The target is an SMI1/KNR4 family protein from Fusobacterium, or possibly one domain of it: MVEGKKIIEIKKEIQSILKKKNELFILNNITVDIVTDTLLNYFIVFEKENYFAEIIVGKDEYAPYKFVYFDMIGGNDKIPEILYIWFDNEETTIQDIIENINKALDYFITY

The starting binder is a nanobody, numbered sequentially rather than by an antibody scheme: DVQLQASGGGSVQAGGSLRLSCVASQNVSDMYEVGWYRQVPGSQRERVALIKKGRTFYAGSVEGRFTISRDNAKNSIYLQMNNLKPEDSAVYYCRAYKDRNYWGQGTQVTVSS

Modelled complex:
């Protein structure tokens, strides 16, 4: 299926990004939890002291995204807010996904 | 596969209350996270409330007015919405993550002045 090939390609690109940032995750005390890693579904949760971030890759019925979703939320009870959100749409290229996922992760890492 | 069925929307005057329900086809206790989102036509869908690792999170615009809860016995996720404002008008979608992301079909909430 054409969509499946795109999901697999996007997943591989995101895996490459995570590998390149691994030392930054360690230096910033960020836990990386790969919750789902199947052929067509990829879900990663990042936890930093008071904050969580997540990446979802896949095609989901009724979802606002086409293939990729990122958000960041406050992890402590004092500031329980949604701090960052980005997702793709029909016009988003794979290069756009790479750029925005890198930007979102850098925001989370430095926050 | 998990199927989510959202309900409880409707029309209400400003200051009123509604309770949204989302019934899951599997145990909600098995889910990594559950939440409620909303979308106004022409806008991006926004997260309203979330339960993740036993913690609750709310958008600043609804904090103190909305309460998310989970009833494992009924396989249901609720959103209690109090002191509703016209800007709360939207289609509300429930979401759950287990092995992948599942979304409900949405339920319309309309708050009139």
């Amino acid at each position: 299926m054409v969509e499946g090939k795109k999901i697999i390609e996007i997943k591989k690109e995101i895996q490459s990004i995570l590998k390149k940032k691994n030392e930054l995750f360690i230096l910033n005390n960020i836990t990386v939890d790969i919750v789902t890693d199947t052929l067509l579904n990829y879900f990663i949760v990042f936890e930093k002291e008071n904050y969580f971030a997540e990446i979802i890759v896949g095609k989901d019925e009724y979802a606002p995204y086409k293939f990729v979703y990122f958000d960041m939320i406050g992890g402590n009870d004092k500031i329980p807010e949604i701090l960052y959100i980005w997702f793709d749409n029909e016009e988003t290229t794979i290069q756009d996904i790479i750029e925005n996922i890198n930007k979102a992760l850098d925001y989370f890492i430095t926050y | 596969d998990v199927q989510l069925q959202a309900s409880g929307g409707g029309s209400v005057q400003a200051g009123g209350s509604l309770r949204l329900s989302c019934v899951a086809s599997q145990n909600v206790s098995d889910m990594y996270e559950v939440g409620w989102y909303r979308q106004v036509p022409g806008s991006q869908r926004e997260r309203v409330a979330l339960i993740k690792k036993g913690r609750t999170f709310y958008a600043g615009s609804v904090e103190g007015r909305f309460t998310i809860s989970r009833d494992n016995a009924k396989n249901s996720i609720y959103l209690q919405m109090n002191n509703l404002k016209p800007e709360d008008s939207a289609v509300y979608y429930c979401r759950a993550y287990k092995d992948r992301n599942y979304w409900g079909q949405g339920t319309q909430v309309t708050v009139s002045s």

The site is mostly a face of strands, where the target's hydrophobic Val35, Phe43, Val45, Phe52, Ile56 and Ile73 lie among acidic Glu47, Glu54 and Asp71. All three of the binder's CDR loops reach this face, while its framework meets the target's Tyr62–Pro64 loop. Every structure and change in binding described here is computed, and none is measured.

Is Arg55Tyr/Arg100His a predicted upgrade over the starting design? No, it's a downgrade. In the starting binder, CDR2's Arg55 lies against the target's Phe52 and hydrogen-bonds to its Gly75 backbone, while CDR3's Arg100 rests on the target's Asn41. The mutant cannot be placed reliably, so its contacts are unknown. Giving up positive charge may be costly against an acidic target.

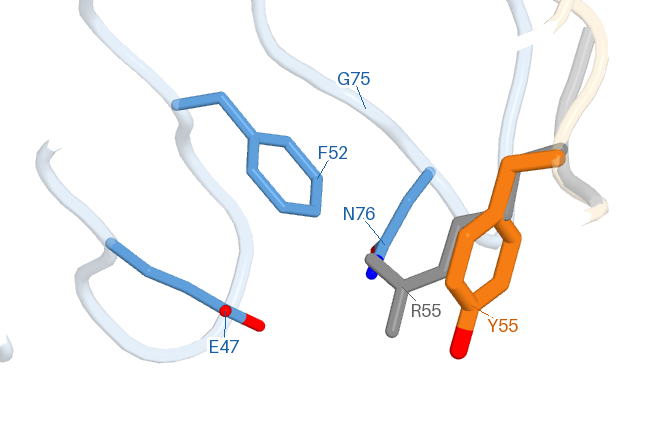
Arg55Tyr near the target's Glu47, Phe52 and Gly75, with the old side chain gray, the new one orange and target residues blue. Each close-up shows one of several predicted models, with close polar atoms joined by dashes; the text follows the consensus of the predictions, so the two can differ.

Could you say whether Arg55Tyr/Tyr97Ile/Asn101Ile is expected to favour binding? It is predicted to be unfavourable. In CDR3, Tyr97 hydrogen-bonds to the target's Thr36, and Asn101 to the target's Tyr65. Isoleucine side chains can make neither bond, but with no trustworthy model and Arg55 also replaced, the cause stays open.

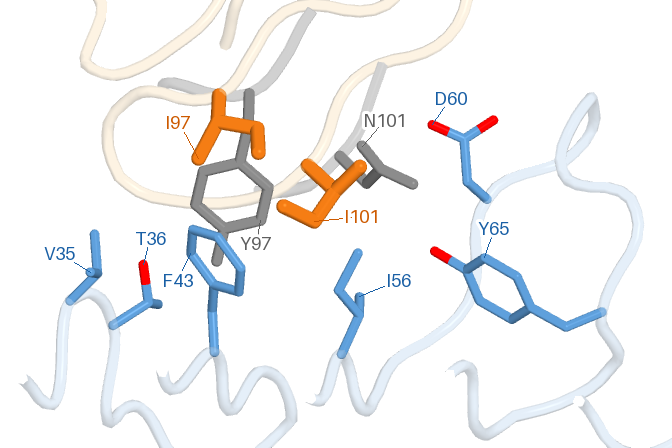
Tyr97Ile and Asn101Ile beside the target's Thr36, Phe43, Ile56 and Tyr65.

Is the Glu33Pro/Lys52Val mutant predicted to bind more tightly than the starting design? No, less tightly. Proline removes a CDR1 negative charge close to the target's Glu54, but may strain the backbone. Valine cannot keep the salt bridge from CDR2's Lys52 to that same Glu54. No dependable pose emerges to show which matters.

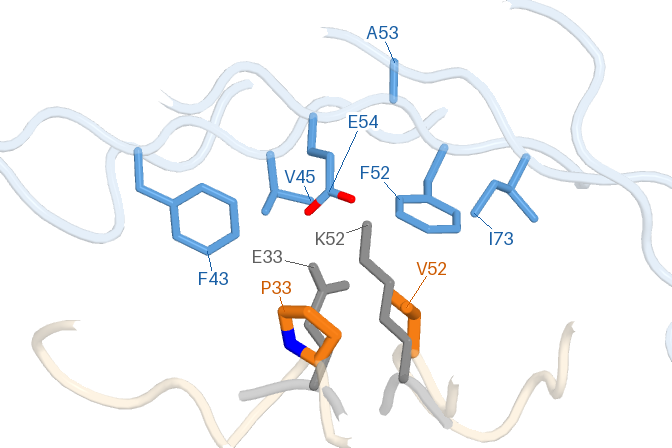
Glu33Pro and Lys52Val near the target's Phe52 and Glu54.

Is Lys52Tyr/Phe57Trp a predicted upgrade? Yes, it's an upgrade. The binder's Tyr52 gives up the salt bridge, but lies against the target's Val45 and Phe52 and hydrogen-bonds to its Glu47. A ring with a polar tip plausibly suits this greasy patch with an acidic rim. Trp57, also in CDR2, keeps the old contacts with the target's Ile73–Gly75, though not with its Phe52 or Pro80. The framework's Tyr37 gains a hydrogen bond to the target's Asp71. Both swaps carry forward as the best design so far.

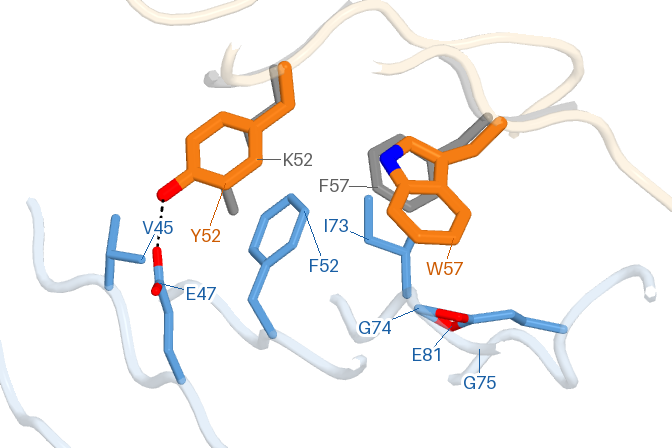
Lys52Tyr and Phe57Trp with the target's Val45, Glu47, Phe52 and Ile73–Gly75.

Does Tyr32Met/Glu33Lys/Tyr58Ser look favourable for binding? No, it is computed to be unfavourable. In CDR1, Met32 keeps the contact with the target's Val35, and Lys33 turns a likely repulsion into a salt bridge with the target's Glu54. CDR2's Ser58 only grazes the target. However, the framework's Tyr37 and Gln44 lose their hydrogen bonds to the target, which may outweigh the new charge pair.

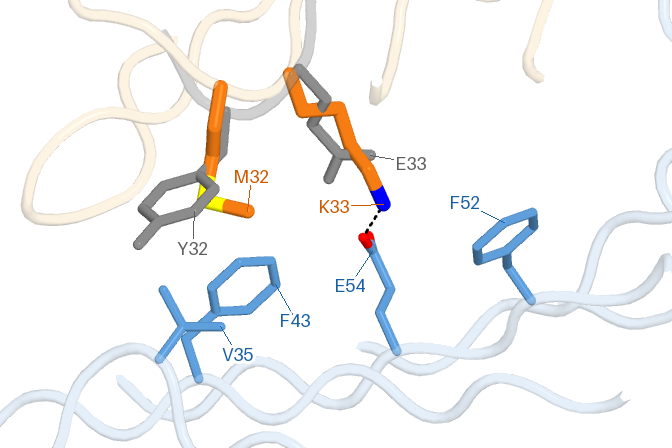
Tyr32Met and Glu33Lys near the target's Val35, Phe43 and Glu54.

Is the Leu50Tyr/Tyr97Leu mutant modelled to bind more tightly than the best design so far? No, less tightly. In CDR2, Tyr50 keeps leucine's contact with the target's Ile73 but not with its Phe52. Leu97 stays on the target's Phe43, while the binder's Asp99 backbone takes over the hydrogen bond to the target's Thr36. The whole binder shifts, and its Tyr37 and Gln44 again lose their bonds, perhaps explaining the drop.

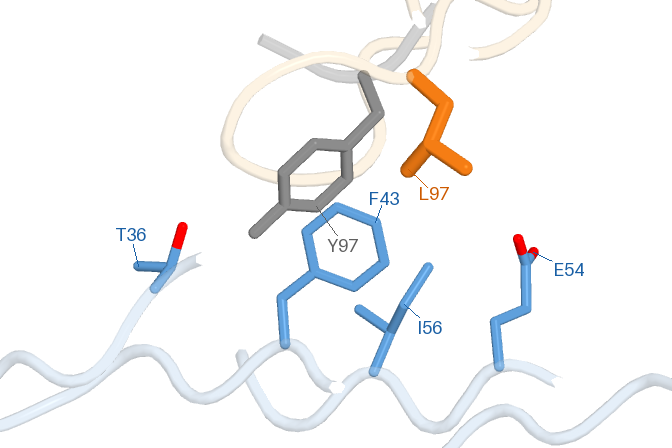
Tyr97Leu beside the target's Thr36, Phe43 and Ile56.

Is Thr56Ser/Asn101Gly a predicted upgrade? No, it's a downgrade. CDR2's position 56 has little to do with the target either way. Asn101 sits on the target's Ile56 and bonds to its Tyr65, whereas glycine merely brushes its Asp60. The framework's Trp103 also loses touch with that Tyr65, so thinner contact here may be the cost.

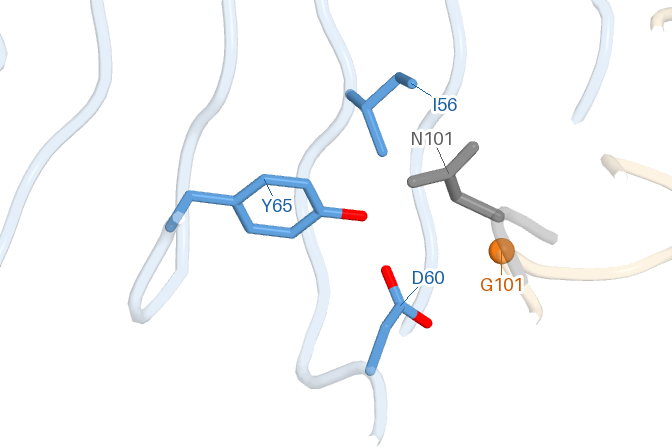
Asn101Gly near the target's Ile56, Asp60 and Tyr65.

Would Lys53Arg/Trp57Thr/Asn101Glu be a favourable change? No, it is predicted to be strongly unfavourable, and it yields no reliable pose. CDR2's Lys53 forms a salt bridge with the target's Glu47, which arginine could in principle keep. Likelier problems are that threonine is too small to cover the target's Ile73–Gly75, and that Glu101 brings negative charge near the target's Asp60.

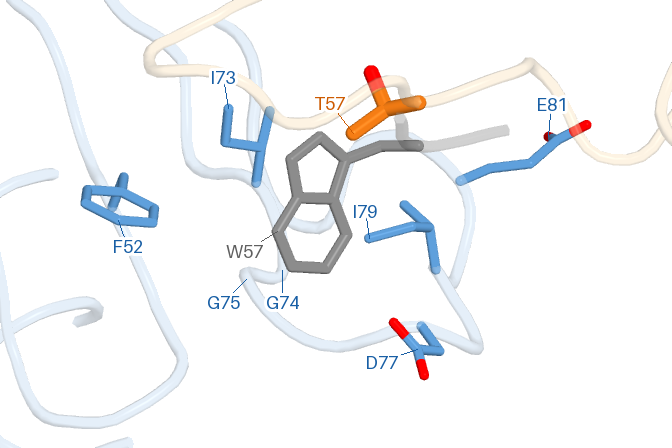
Trp57Thr beside the target's Phe52, Ile73, Gly74 and Gly75.

Is the Tyr52Val/Asn101Gln mutant expected to bind more tightly? No, far less tightly. Valine lacks both the ring that meets the target's Val45 and Phe52 and the hydroxyl that bonds to its Glu47. Glutamine lengthens the amide facing the target's Tyr65. The valine seems the harsher swap, but there is no credible model to check.

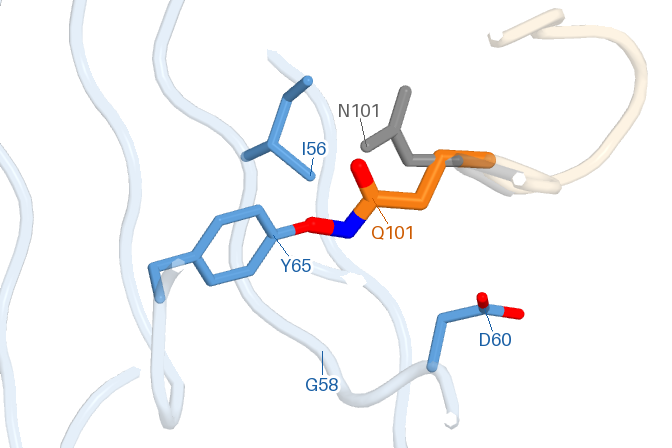
Asn101Gln near the target's Ile56, Asp60 and Tyr65.

Is Gly54Asp/Tyr97Leu a predicted upgrade? No, it's a downgrade. CDR2's position 54 makes no lasting contact as either residue. Leu97 again holds the target's Phe43, with the binder's Asp99 backbone bonding to the target's Thr36. The damage may lie elsewhere, as the binder's Tyr37 and Gln44 lose their hydrogen bonds and its Leu50 leaves the target's Phe52.

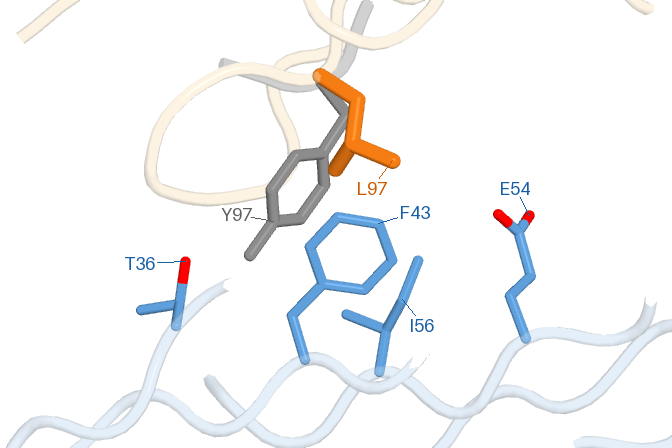
Tyr97Leu with the target's Thr36, Phe43 and Glu54.

Could you say whether Glu33Ser/Tyr97Leu/Asn101Gly is expected to help binding? Yes, it is predicted to be favourable. Ser33 makes no steady contact, but removes the negative charge beside the target's Glu54. Leu97 keeps to the target's Phe43, which the binder's Tyr32 now also reaches, and Gly101 only skims the surface. The binder's Asp99 backbone bonds to the target's Thr36, and its Tyr37 keeps its hydrogen bond, though Gln44 does not. Leu97 and Gly101 each appeared in losing mutants, so relief of repulsion is a tempting explanation, but no mutant isolates it. All three swaps join the best design so far.

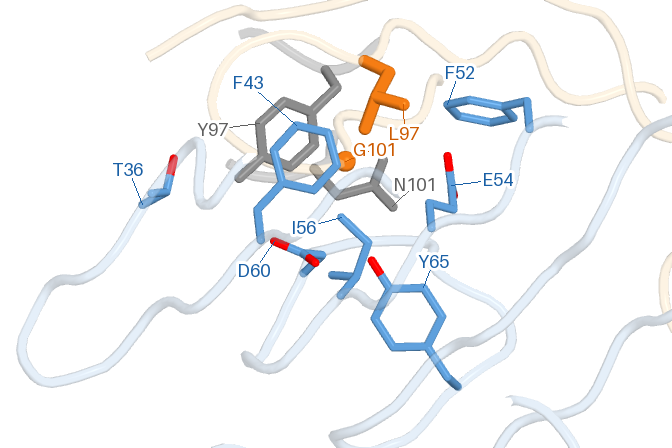
Tyr97Leu and Asn101Gly near the target's Phe43, Ile56, Asp60 and Tyr65.

Is the Arg55Ser/Tyr58Ala/Arg95Gln mutant computed to bind more tightly? No, less tightly. At this stage Arg55 pairs with the target's Asp77, and CDR3's Arg95 with the target's Glu54. Their neutral replacements make no steady contact, and Ala58 gives up only a faint touch on the target's Pro80. The lost salt bridges are the likely cause.

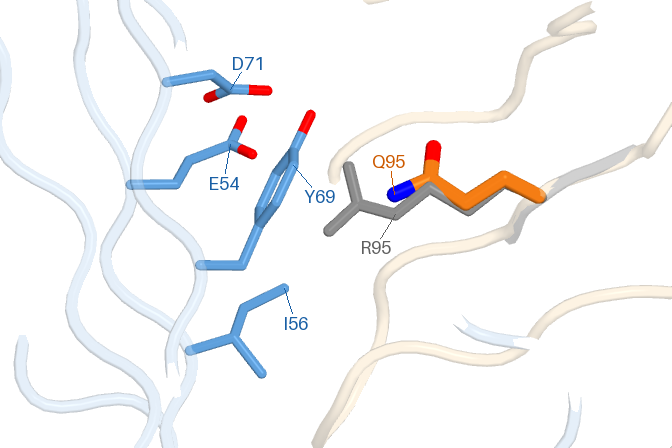
Arg95Gln near the target's Glu54, Tyr69 and Asp71.

Is Tyr52Val/Arg95Lys a predicted upgrade? No, it's a large downgrade. Lysine keeps the charge facing the target's Glu54, though with fewer ways to hydrogen-bond. Valine again removes the ring and hydroxyl that meet the target's Phe52 and Glu47. Like the earlier mutants with valine here, this one cannot be placed with confidence, which casts suspicion on that swap.

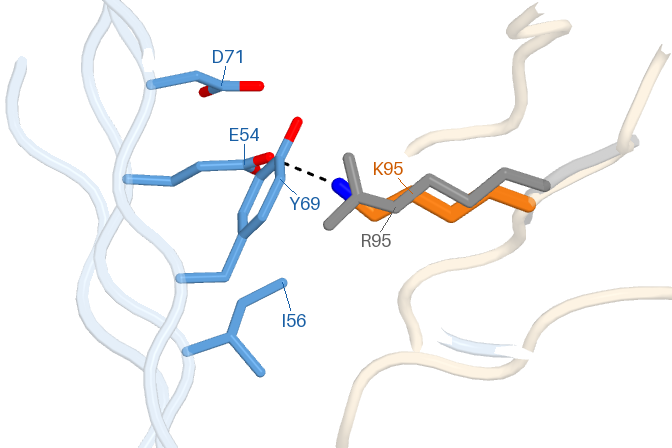
Arg95Lys near the target's Glu54, Tyr69 and Asp71.

Does Tyr52Phe/Tyr58Phe/Lys98Asn look favourable for binding? No, it is modelled as strongly unfavourable. The binder's new phenylalanine at 52 still meets the target's Phe52 and adds its Ile73, but cannot hydrogen-bond to its Glu47. Position 58 and CDR3's position 98 make only glancing contacts before and after. The missing hydroxyl at 52 is the clearest suspect, although losing Lys98's charge could contribute.

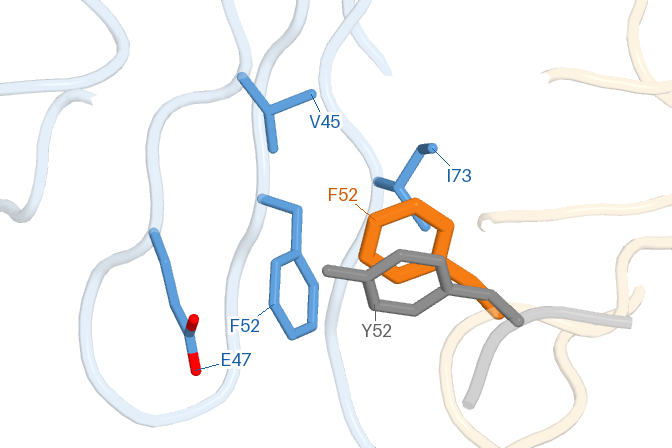
Tyr52Phe among the target's Val45, Glu47, Phe52 and Ile73.

Is the Leu50Tyr/Gly54Asp mutant predicted to bind more tightly than the best design so far? Yes, more tightly. Tyr50 keeps the contact with the target's Ile73 and adds a hydrogen bond to its Gly74 backbone. The binder's Arg95 gains a salt bridge with the target's Asp71, while Asp54 still has no steady partner. Both swaps appeared in losing mutants, when Tyr50 made no such bond, so their value seems to depend on the surrounding residues. Both carry forward.

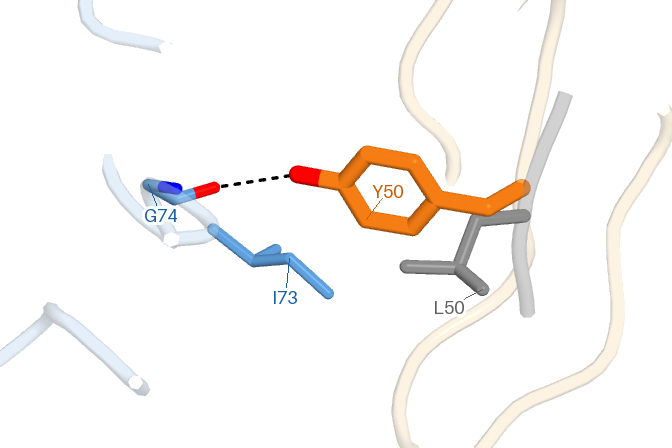
Leu50Tyr beside the target's Ile73 and Gly74.

Is Tyr32Val/Leu97Ile a predicted upgrade? No, it's a large downgrade. The binder's Tyr32 spans the target's Val35, Phe43 and Val45 and hydrogen-bonds to its Asp33, whereas valine reaches only Phe43. Ile97 stays on that Phe43 but trades the target's Phe52 for its Ile56. The binder's Tyr37, Arg47 and Tyr52 also lose hydrogen bonds, suggesting that these β-branched side chains unsettle the wider fit.

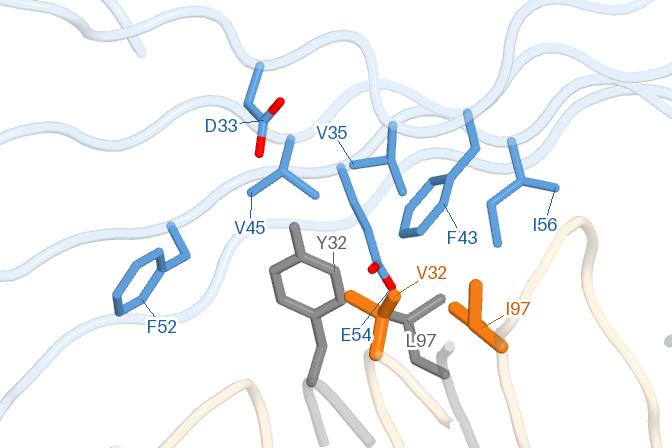
Tyr32Val and Leu97Ile near the target's Asp33, Val35, Phe43, Phe52 and Ile56.

The best design overall carries Glu33Ser/Leu50Tyr/Lys52Tyr/Gly54Asp/Phe57Trp/Tyr97Leu/Asn101Gly. It is predicted to bind far better than the start, with moderate confidence in the modelled interface: DVQLQASGGGSVQAGGSLRLSCVASQNVSDMYSVGWYRQVPGSQRERVAYIYKDRTWYAGSVEGRFTISRDNAKNSIYLQMNNLKPEDSAVYYCRALKDRGYWGQGTQVTVSS

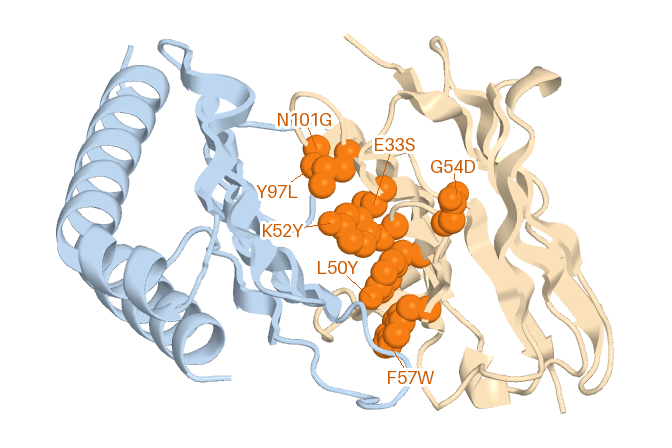
The final complex, with the target pale blue, the binder pale orange and side chains that differ from the start as orange spheres.

What does this target want from a binder? The predictions favour tyrosines at binder positions 32, 50 and 52, with rings on hydrophobic residues and hydrogen bonds to the target's Asp33, Gly74 backbone and Glu47, respectively. They favour positive charge at binder positions 47, 53 and 95, facing the target's Glu47, Glu54 and Asp71, and keeping Arg55 and Arg100 near its loops. The best design also has a small neutral residue at 33, leucine at 97 against the target's Phe43 and Phe52, and a large aromatic at 57, which ends up on the target's Leu83. In the binder's framework, Tyr37 bonds to the target's Asp71, while Arg45, Trp103 and Gln105 hold the target's Tyr62–Tyr65 loop.

The predictions argue against shrinking the binder's aromatics at 32, 52 or 57, dropping the hydroxyl at 52, or neutralising its interface arginines. Since every mutant combines swaps, these preferences are inferences, and a swap that fares poorly in one combination may suit another.